Mutating a minibinder against glycinamide ribonucleotide synthetase

The target is glycinamide ribonucleotide synthetase from Candidatus Portnoybacteria.

Target sequence: MALEGKLDIAQIEWDERPALSVVMASDGYPGSYIKGFPISGINDAEKIGAFIFHAGTKKDEKGNTITDGGRVLGITALGNYLKEAREIAYTAVKKISWKGCFHRTDIGLEE

Starting binder sequence: RRAILEVPFPEGATFAAVPFKLKSGTEVAIAIPDPGAVKDEAKLRADIAEQLRQASGLESADDISDALIDAVIERAKKNVYVDDPPQ

Backbone model:
């Protein structure tokens, strides 16, 4: 019953802060879209504090990150309240670009 | 300081981000497909276990408890984020 060298529920702490996620997609998704556009700003978005989830990306021969799918990136931010999470997420999204990228602009707007 | 773990998505599926902190203080977030939409649950569980192994530095995915994998999946069901289609 030794738990050394194992990972179990007791060894993690869930993050209960509100989270907000934004998907950044290729122009034309879910229809036809072009792949292979260079992506800029991922490191800048990470510096904002967002988690950057790669979905439809790959590396080119020079090591640059390029688009390789309809859904390209998932941008998730946590905040002490939803408005803070939203501000961080969209600030991070604004750091990221590639030709034809788009995303929904109204996530987390709340009455 | 941060470990971002990716599990492959089926095309058209939404994803859930499951954030937590390891005992070491490392912040981890797993992005997994909506568990309610996954057809191959065994593959999902194996992918989650492998990503947790890499983040924790363990030698075998068998060292990741089934209870932890279950908790990640259950947390994802509660934290599913709508994958909004492009305008």
């Amino acid at each position: 019953m030794a738990l050394e060298g194992k990972l179990d529920i007791a060894q993690i702490e869930w993050d209960e802060r509100p989270a907000l996620s934004v998907v950044m997609a290729s122009d034309g998704y879910p229809g036809s879209y072009i792949k292979g556009f260079p992506i800029s700003g991922i490191n800048d978005a990470e510096k904002i504090g967002a988690f950057i989830f790669h979905a439809g990306t790959k590396k080119d021969e020079k090591g640059n990150t390029i688009t390789d799918g309809g859904r390209v990136l998932g941008i998730t931010a946590l905040g002490n309240y939803l408005k803070e999470a939203r501000e961080i997420a969209y600030t991070a999204v604004k750091k990221i670009s590639w030709k034809g990228c788009f995303h929904r602009t109204d996530i987390g707007l709340e009455e | 300081r941060r470990a971002i773990l990716e599990v492959p998505f089926p095309e058209g599926a939404t994803f859930a981000a499951v954030p937590f902190k390891l005992k070491s203080g490392t912040e981890v977030a797993i992005a997994i497909p909506d568990p309610g939409a996954v057809k191959d649950e065994a593959k999902l569980r194996a992918d989650i276990a492998e990503q947790l192994r890499q983040a924790s530095g363990l030698e075998s995915a068998d060292d990741i408890s089934d209870a932890l994998i279950d908790a990640v999946i259950e947390r994802a069901k509660k934290n599913v984020y709508v994958d909004d289609p492009p305008q």

All structures and binding effects described here are computed predictions, not measurements.

How does the starting binder respond to Phe20Pro/Lys23Glu? Phe20 rests against target Ile12 and Trp14, and Lys23 pairs its backbone with target Gln11. The mutant underperforms in silico and cannot be placed reliably on the target. Proline lacks both an aromatic ring and a backbone NH, so it may disrupt this strand, though either mutation could be responsible.

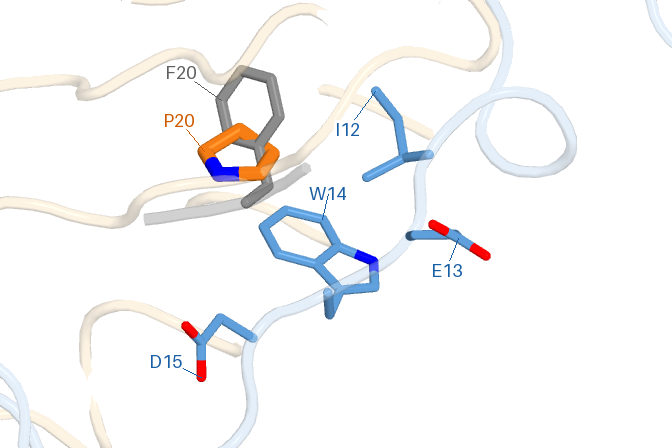
Phe20Pro, with the old side chain in gray, the new one in orange and target Ile12 through Asp15 in blue. Here and below, any dashes link polar atoms that lie close in one sampled model; the text goes by what most predictions agree on, which may be fewer bonds.

What about Lys23Leu/Ser65Phe/Gln87Ser? Lys23 contacts target Gln11, Ser65 hydrogen-bonds from a loop to target Leu7 and Asp8, and Gln87 grazes target Phe102. The combination is predicted to be damaging. No dependable binding geometry emerges, so a poor fit of phenylalanine beside target Asp8 is only a guess.

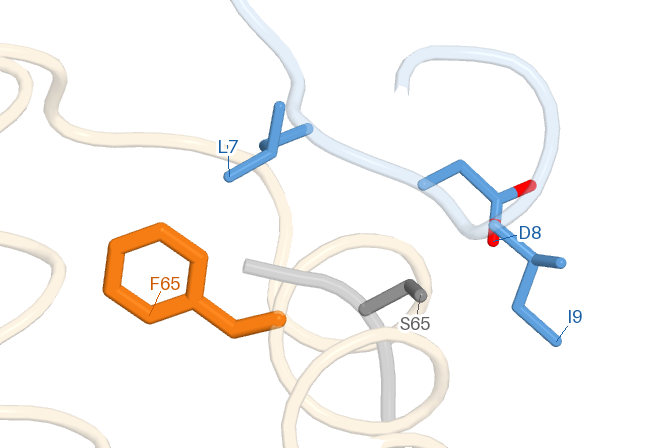
Ser65Phe, overlaid on the earlier design's pose, near target Leu7, Asp8 and Ile9.

What does Ala29Val do, at a strand position touching target Phe51 and Phe53? The modelled interface improves, and this mutant becomes the working design. Valine meets the same rings, although binder Ala17 loses contact with target Phe53. Valine's branched side chain probably fills this hydrophobic space better and suits a strand.

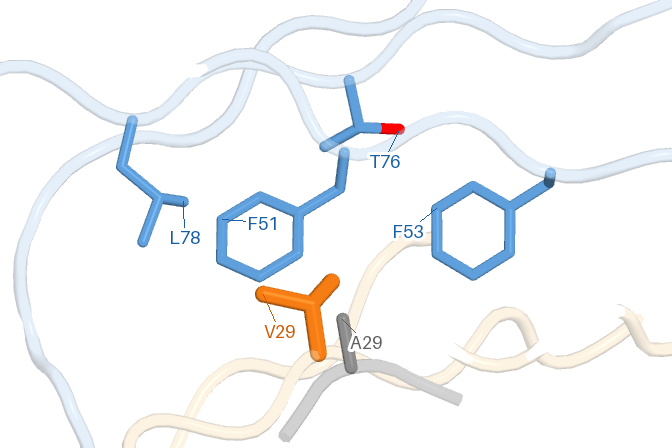
Ala29Val with target Phe51, Phe53, Thr76 and Leu78.

How does Phe20Met fare, replacing the ring that lies against target Ile12 and Trp14? It underperforms the working design in silico. Methionine reaches both residues, which suggests that a flat, rigid ring complements them better than a flexible chain.

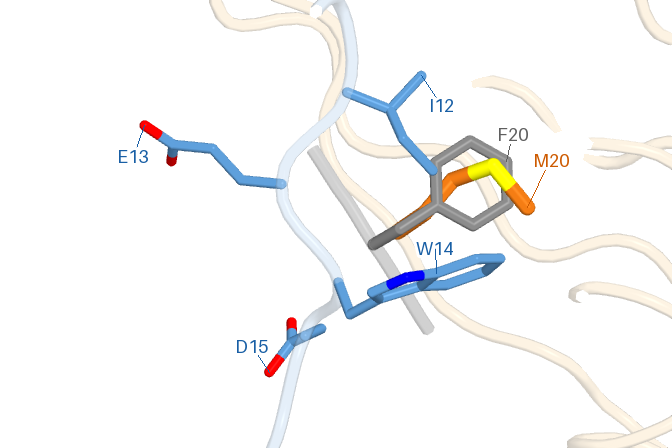
Phe20Met beside target Ile12, Glu13, Trp14 and Asp15.

What follows from Ile4Trp/Pro19Asn/Ser56Phe? Ile4 touches target Phe51, and helical Ser56 brushes target Leu7. Pro19, in a strand, pairs its backbone with target Asp15 and leans on target Leu78. The mutant is predicted to be severely damaging and has no trustworthy placement. Crowding by the new rings or loss of proline's rigidity could contribute, but the effects cannot be separated.

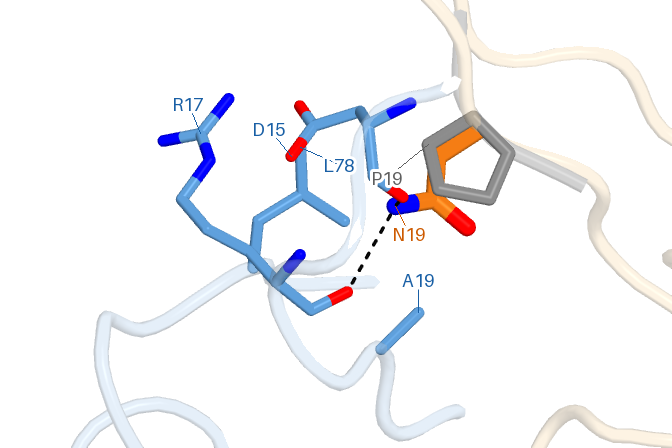
Pro19Asn with target Asp15, Arg17, Ala19 and Leu78.

What is the effect of Glu27Ala/Arg75Val? Glu27 just reaches target Arg17, while helical Arg75 lies against target Trp14 and forms a salt bridge with target Glu16. The modelled interface deteriorates. Ala27 has no stable partner, and Val75 keeps the tryptophan contact without the salt bridge. That loss may matter, as may binder Val18 parting from target Trp14.

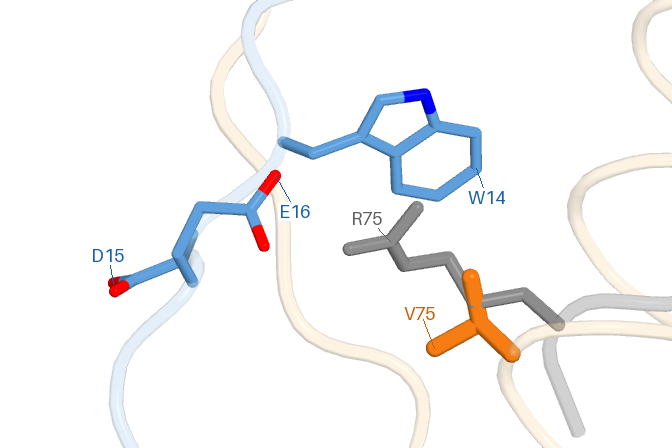
Arg75Val near target Trp14, Asp15 and Glu16.

How does Pro19Leu/Glu27Ala/Gln87Met compare? The old residues meet target Asp15 and Leu78, target Arg17 (faintly) and target Phe102, respectively. This mutant underperforms by a wide margin in silico. Leu19 retains proline's contacts, but neither Ala27 nor Met87 holds on to the target. Binder Arg2 also loses target Gly49, and binder Val72 loses target Trp14, hinting at a broader shift in fit.

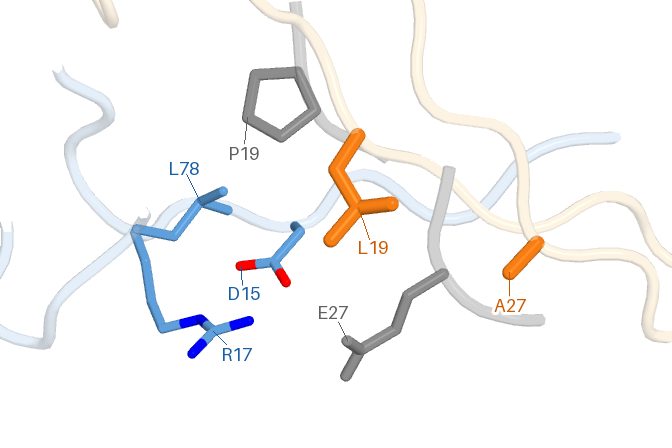
Pro19Leu/Glu27Ala with target Asp15, Arg17 and Leu78.

What happens with Glu11Asp/Lys21Arg/Ala31Gln? Loop residue Glu11 touches target Tyr29 and hydrogen-bonds to the backbone of target Gly70. In the strands, Lys21 pairs with target Glu13 and Ala31 touches target Phe53. The set is predicted to be advantageous and joins the working design. The new residues keep those contacts except the bond to target Gly70, so the contacts do not explain the gain, and no single mutation can be credited.

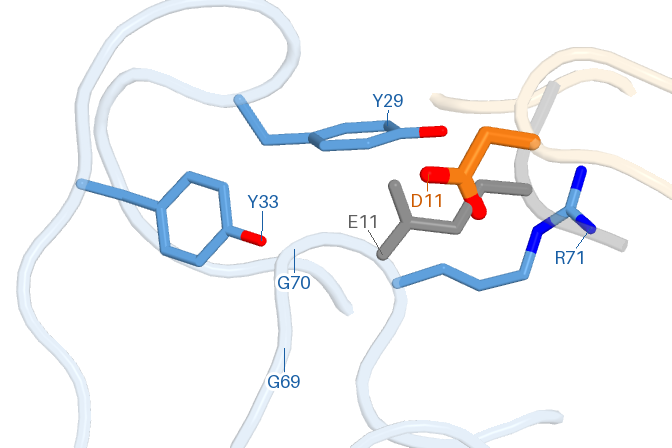
Glu11Asp among target Tyr29, Tyr33, Gly69, Gly70 and Arg71.

What comes of Ile4Met/Val29Phe/Val80His? Ile4 and Val29 both sit against target Phe51 and Phe53, and loop residue Val80 skims target Ala19. The modelled interface deteriorates sharply. Met4 and Phe29 still meet both rings, Phe29 adds target Thr76 and Leu78, and His80 reaches target Leu82. More contact need not mean a better fit: phenylalanine may overfill the space that suits valine, though it is not tested alone.

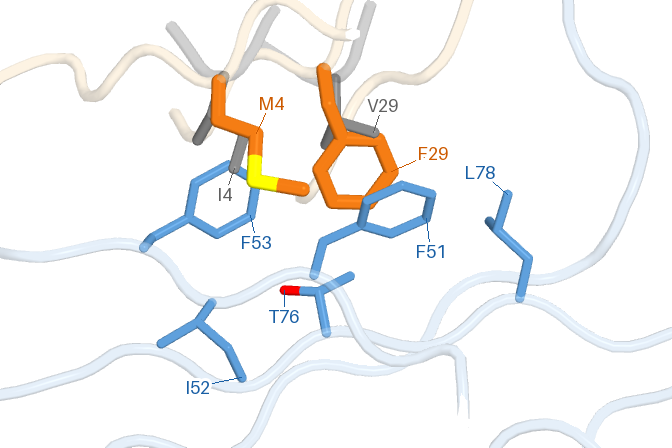
Val29Phe and Ile4Met with target Phe51, Ile52, Phe53, Thr76 and Leu78.

Where does Glu6Tyr/Gln31Trp/Ala67Tyr lead? Strand residue Glu6 grazes target Phe53 and His54, Gln31 touches target Phe53, and helical Ala67 touches target Ile9. These mutations are predicted to be damaging together. Tyr6 and Trp31 both meet target Phe53 and hydrogen-bond to target Arg71 and Thr76, respectively, with Trp31 also covering target Ser21, Val23 and Gly74. However, binder Val29 loses target Phe53 and Tyr67 loses target Ile9, so the large rings may displace useful packing.

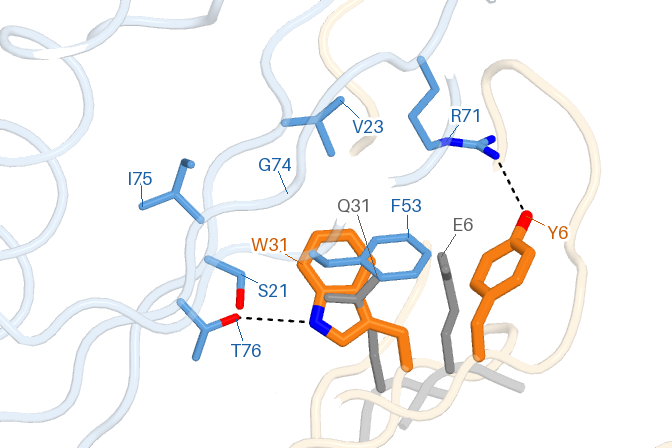
Gln31Trp and Glu6Tyr with target residues including Ser21, Val23, Phe53, Arg71 and Thr76.

How does Pro19Asn/Val72Ile/Asp83Asn perform? Pro19 contacts target Asp15 and Leu78, helical Val72 touches target Trp14, and strand residue Asp83 forms a salt bridge with target Arg104. In silico it underperforms badly. Asn19 and Ile72 keep their partners, and Asn19 adds a hydrogen bond to the backbone of target Arg17. Asn83 trades the salt bridge for contact with target Val23 and Ile107, while binder Glu27 comes close to the similarly charged target Asp15. Poorer electrostatics and the missing proline are both plausible causes.

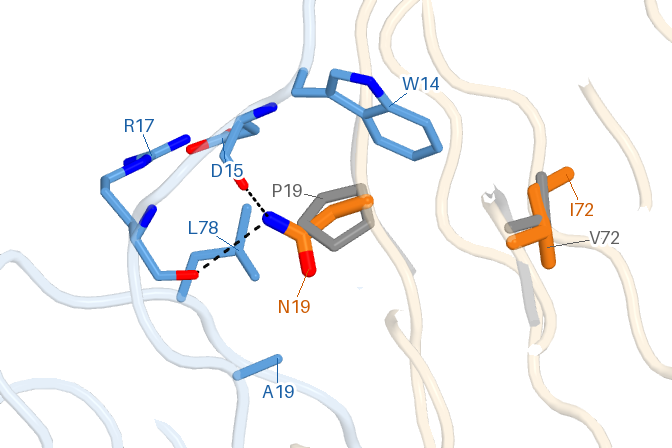
Pro19Asn/Val72Ile near target Trp14, Asp15, Arg17, Ala19 and Leu78.

What does Arg75Lys change, where arginine engages target Trp14 and Glu16? The modelled interface deteriorates. Lysine preserves both the packing and the salt bridge, so positive charge alone seems insufficient. Arginine's broad, flat guanidinium group may suit this site better than either lysine or valine.

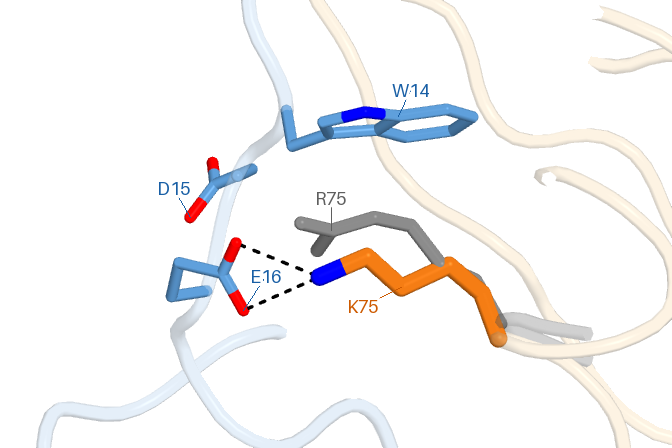
Arg75Lys beside target Trp14, Asp15 and Glu16.

What results from Glu6Asn/Glu27Leu? Glu6 only brushes target Phe53 and His54, and strand residue Glu27 now has no lasting target contact. The mutant outperforms the working design in silico and replaces it. Asn6 settles against target Phe53, and Leu27 against target Asp15 and Phe51. Binder Tyr81 gains target Leu20, Ser21 and Leu82, although the binder's loop around Asp11 loses contacts. Leucine plausibly adds hydrophobic packing that alanine did not supply while removing an acid near target Asp15, but Asn6 may share the credit.

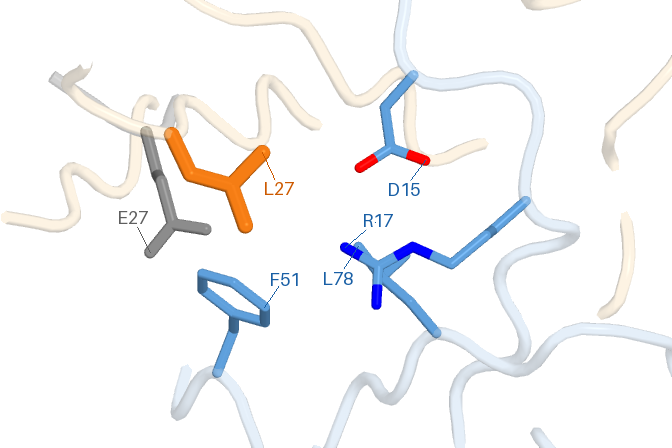
Glu27Leu with target Asp15, Arg17, Phe51 and Leu78.

How does the design take Ser56Ala/Asp63Leu/Pro85Ala? Ser56 grazes target Leu7, and Pro85 touches target Val23. Loop residue Asp63 lies along target Gly5 and Lys6 and pairs its backbone with target Leu7. The combination is predicted to be damaging. Ala56 changes little, Leu63 loses target Gly5, and Ala85 merely skims target Tyr29. Binder Leu58 also leaves target Gly5 and Leu7, and binder Asp83 loses its backbone bond to target Val23, suggesting that both regions loosen.

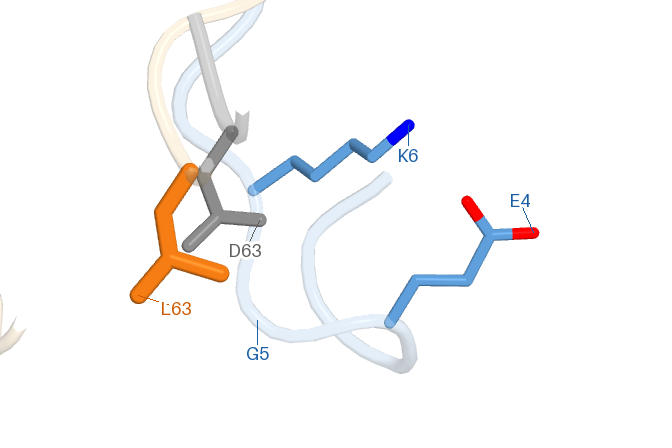
Asp63Leu near target Glu4, Gly5 and Lys6.

What does Ile4Ala do, where the binder's first strand rests an isoleucine against target Phe51, Ile52 and Phe53? The modelled interface deteriorates. Alanine still touches both rings but no longer reaches target Ile52. Binder Arg2, Pro85 and Pro86 pick up contacts with target Gly49, His103 and Arg104, respectively, while binder Tyr81 parts from target Leu20, Ser21 and Leu82. A lone methyl group probably covers this hydrophobic patch too sparsely and may let the binder shift.

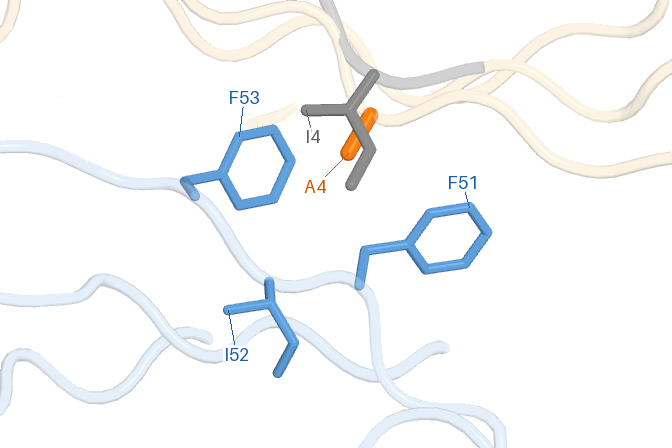
Ile4Ala with target Phe51, Ile52 and Phe53.

What of Glu59Pro/Asp63Leu/Pro86Ala, all in loops? Glu59 has no consistent partner, Asp63 contacts target Gly5 through Leu7, and Pro86 lightly touches target Tyr29. This mutant underperforms in silico. Pro59 stays unengaged and Ala86 meets target Tyr29 and Pro30, but Leu63 and binder Leu58 again lose target Gly5, and binder Asp83 again loses its bond to target Val23. The repetition casts suspicion on Asp63Leu without isolating it.

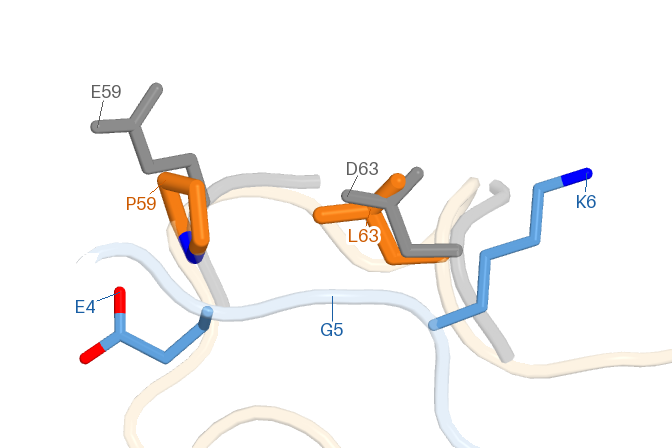
Asp63Leu and Glu59Pro with target Glu4, Gly5 and Lys6.

The best design overall carries Glu6Asn/Glu11Asp/Lys21Arg/Glu27Leu/Ala29Val/Ala31Gln. It far outperforms the starting binder in silico, and its interface is predicted with confidence.

Final binder sequence: RRAILNVPFPDGATFAAVPFRLKSGTLVVIQIPDPGAVKDEAKLRADIAEQLRQASGLESADDISDALIDAVIERAKKNVYVDDPPQ

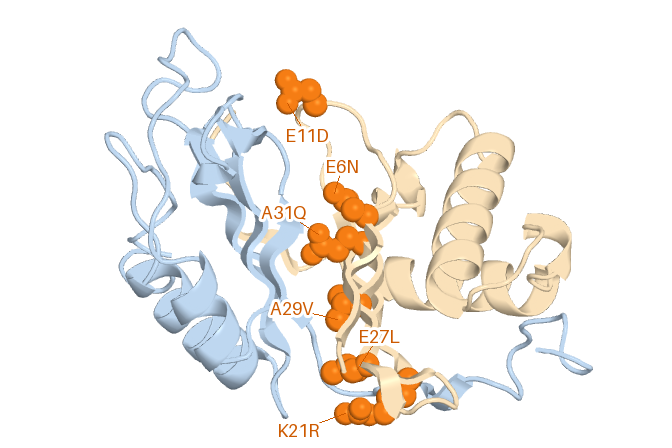
The final complex, with the target in pale blue, the binder in pale orange and the side chains that differ from the start as orange spheres.

The predictions favor a binder that covers target Phe51 and Phe53 with medium-sized aliphatic side chains: Ile4, Leu27 and Val29. Alanine appears too small at binder positions 4 and 29, while mutants with aromatic rings at 4, 6, 29 or 31 all underperform, always alongside other mutations. Neutral amides accompany the gains at binder positions 6 and 31, and in the final model Gln31 hydrogen-bonds to target Ser21 and Thr76.

Around target Trp14, the models prefer the ring of binder Phe20 to methionine, and binder Arg75, which also pairs with target Glu16, to lysine. They also favor keeping binder Pro19, since every mutant lacking it is predicted to be severely damaging, though none changes it alone. Finally, the predictions favor preserving the backbone pairing of binder Asp63 and Ser65 with target Leu7 and of binder Asp83 with target Ser21 and Val23, and avoiding added bulk that gains new contacts at the expense of existing ones.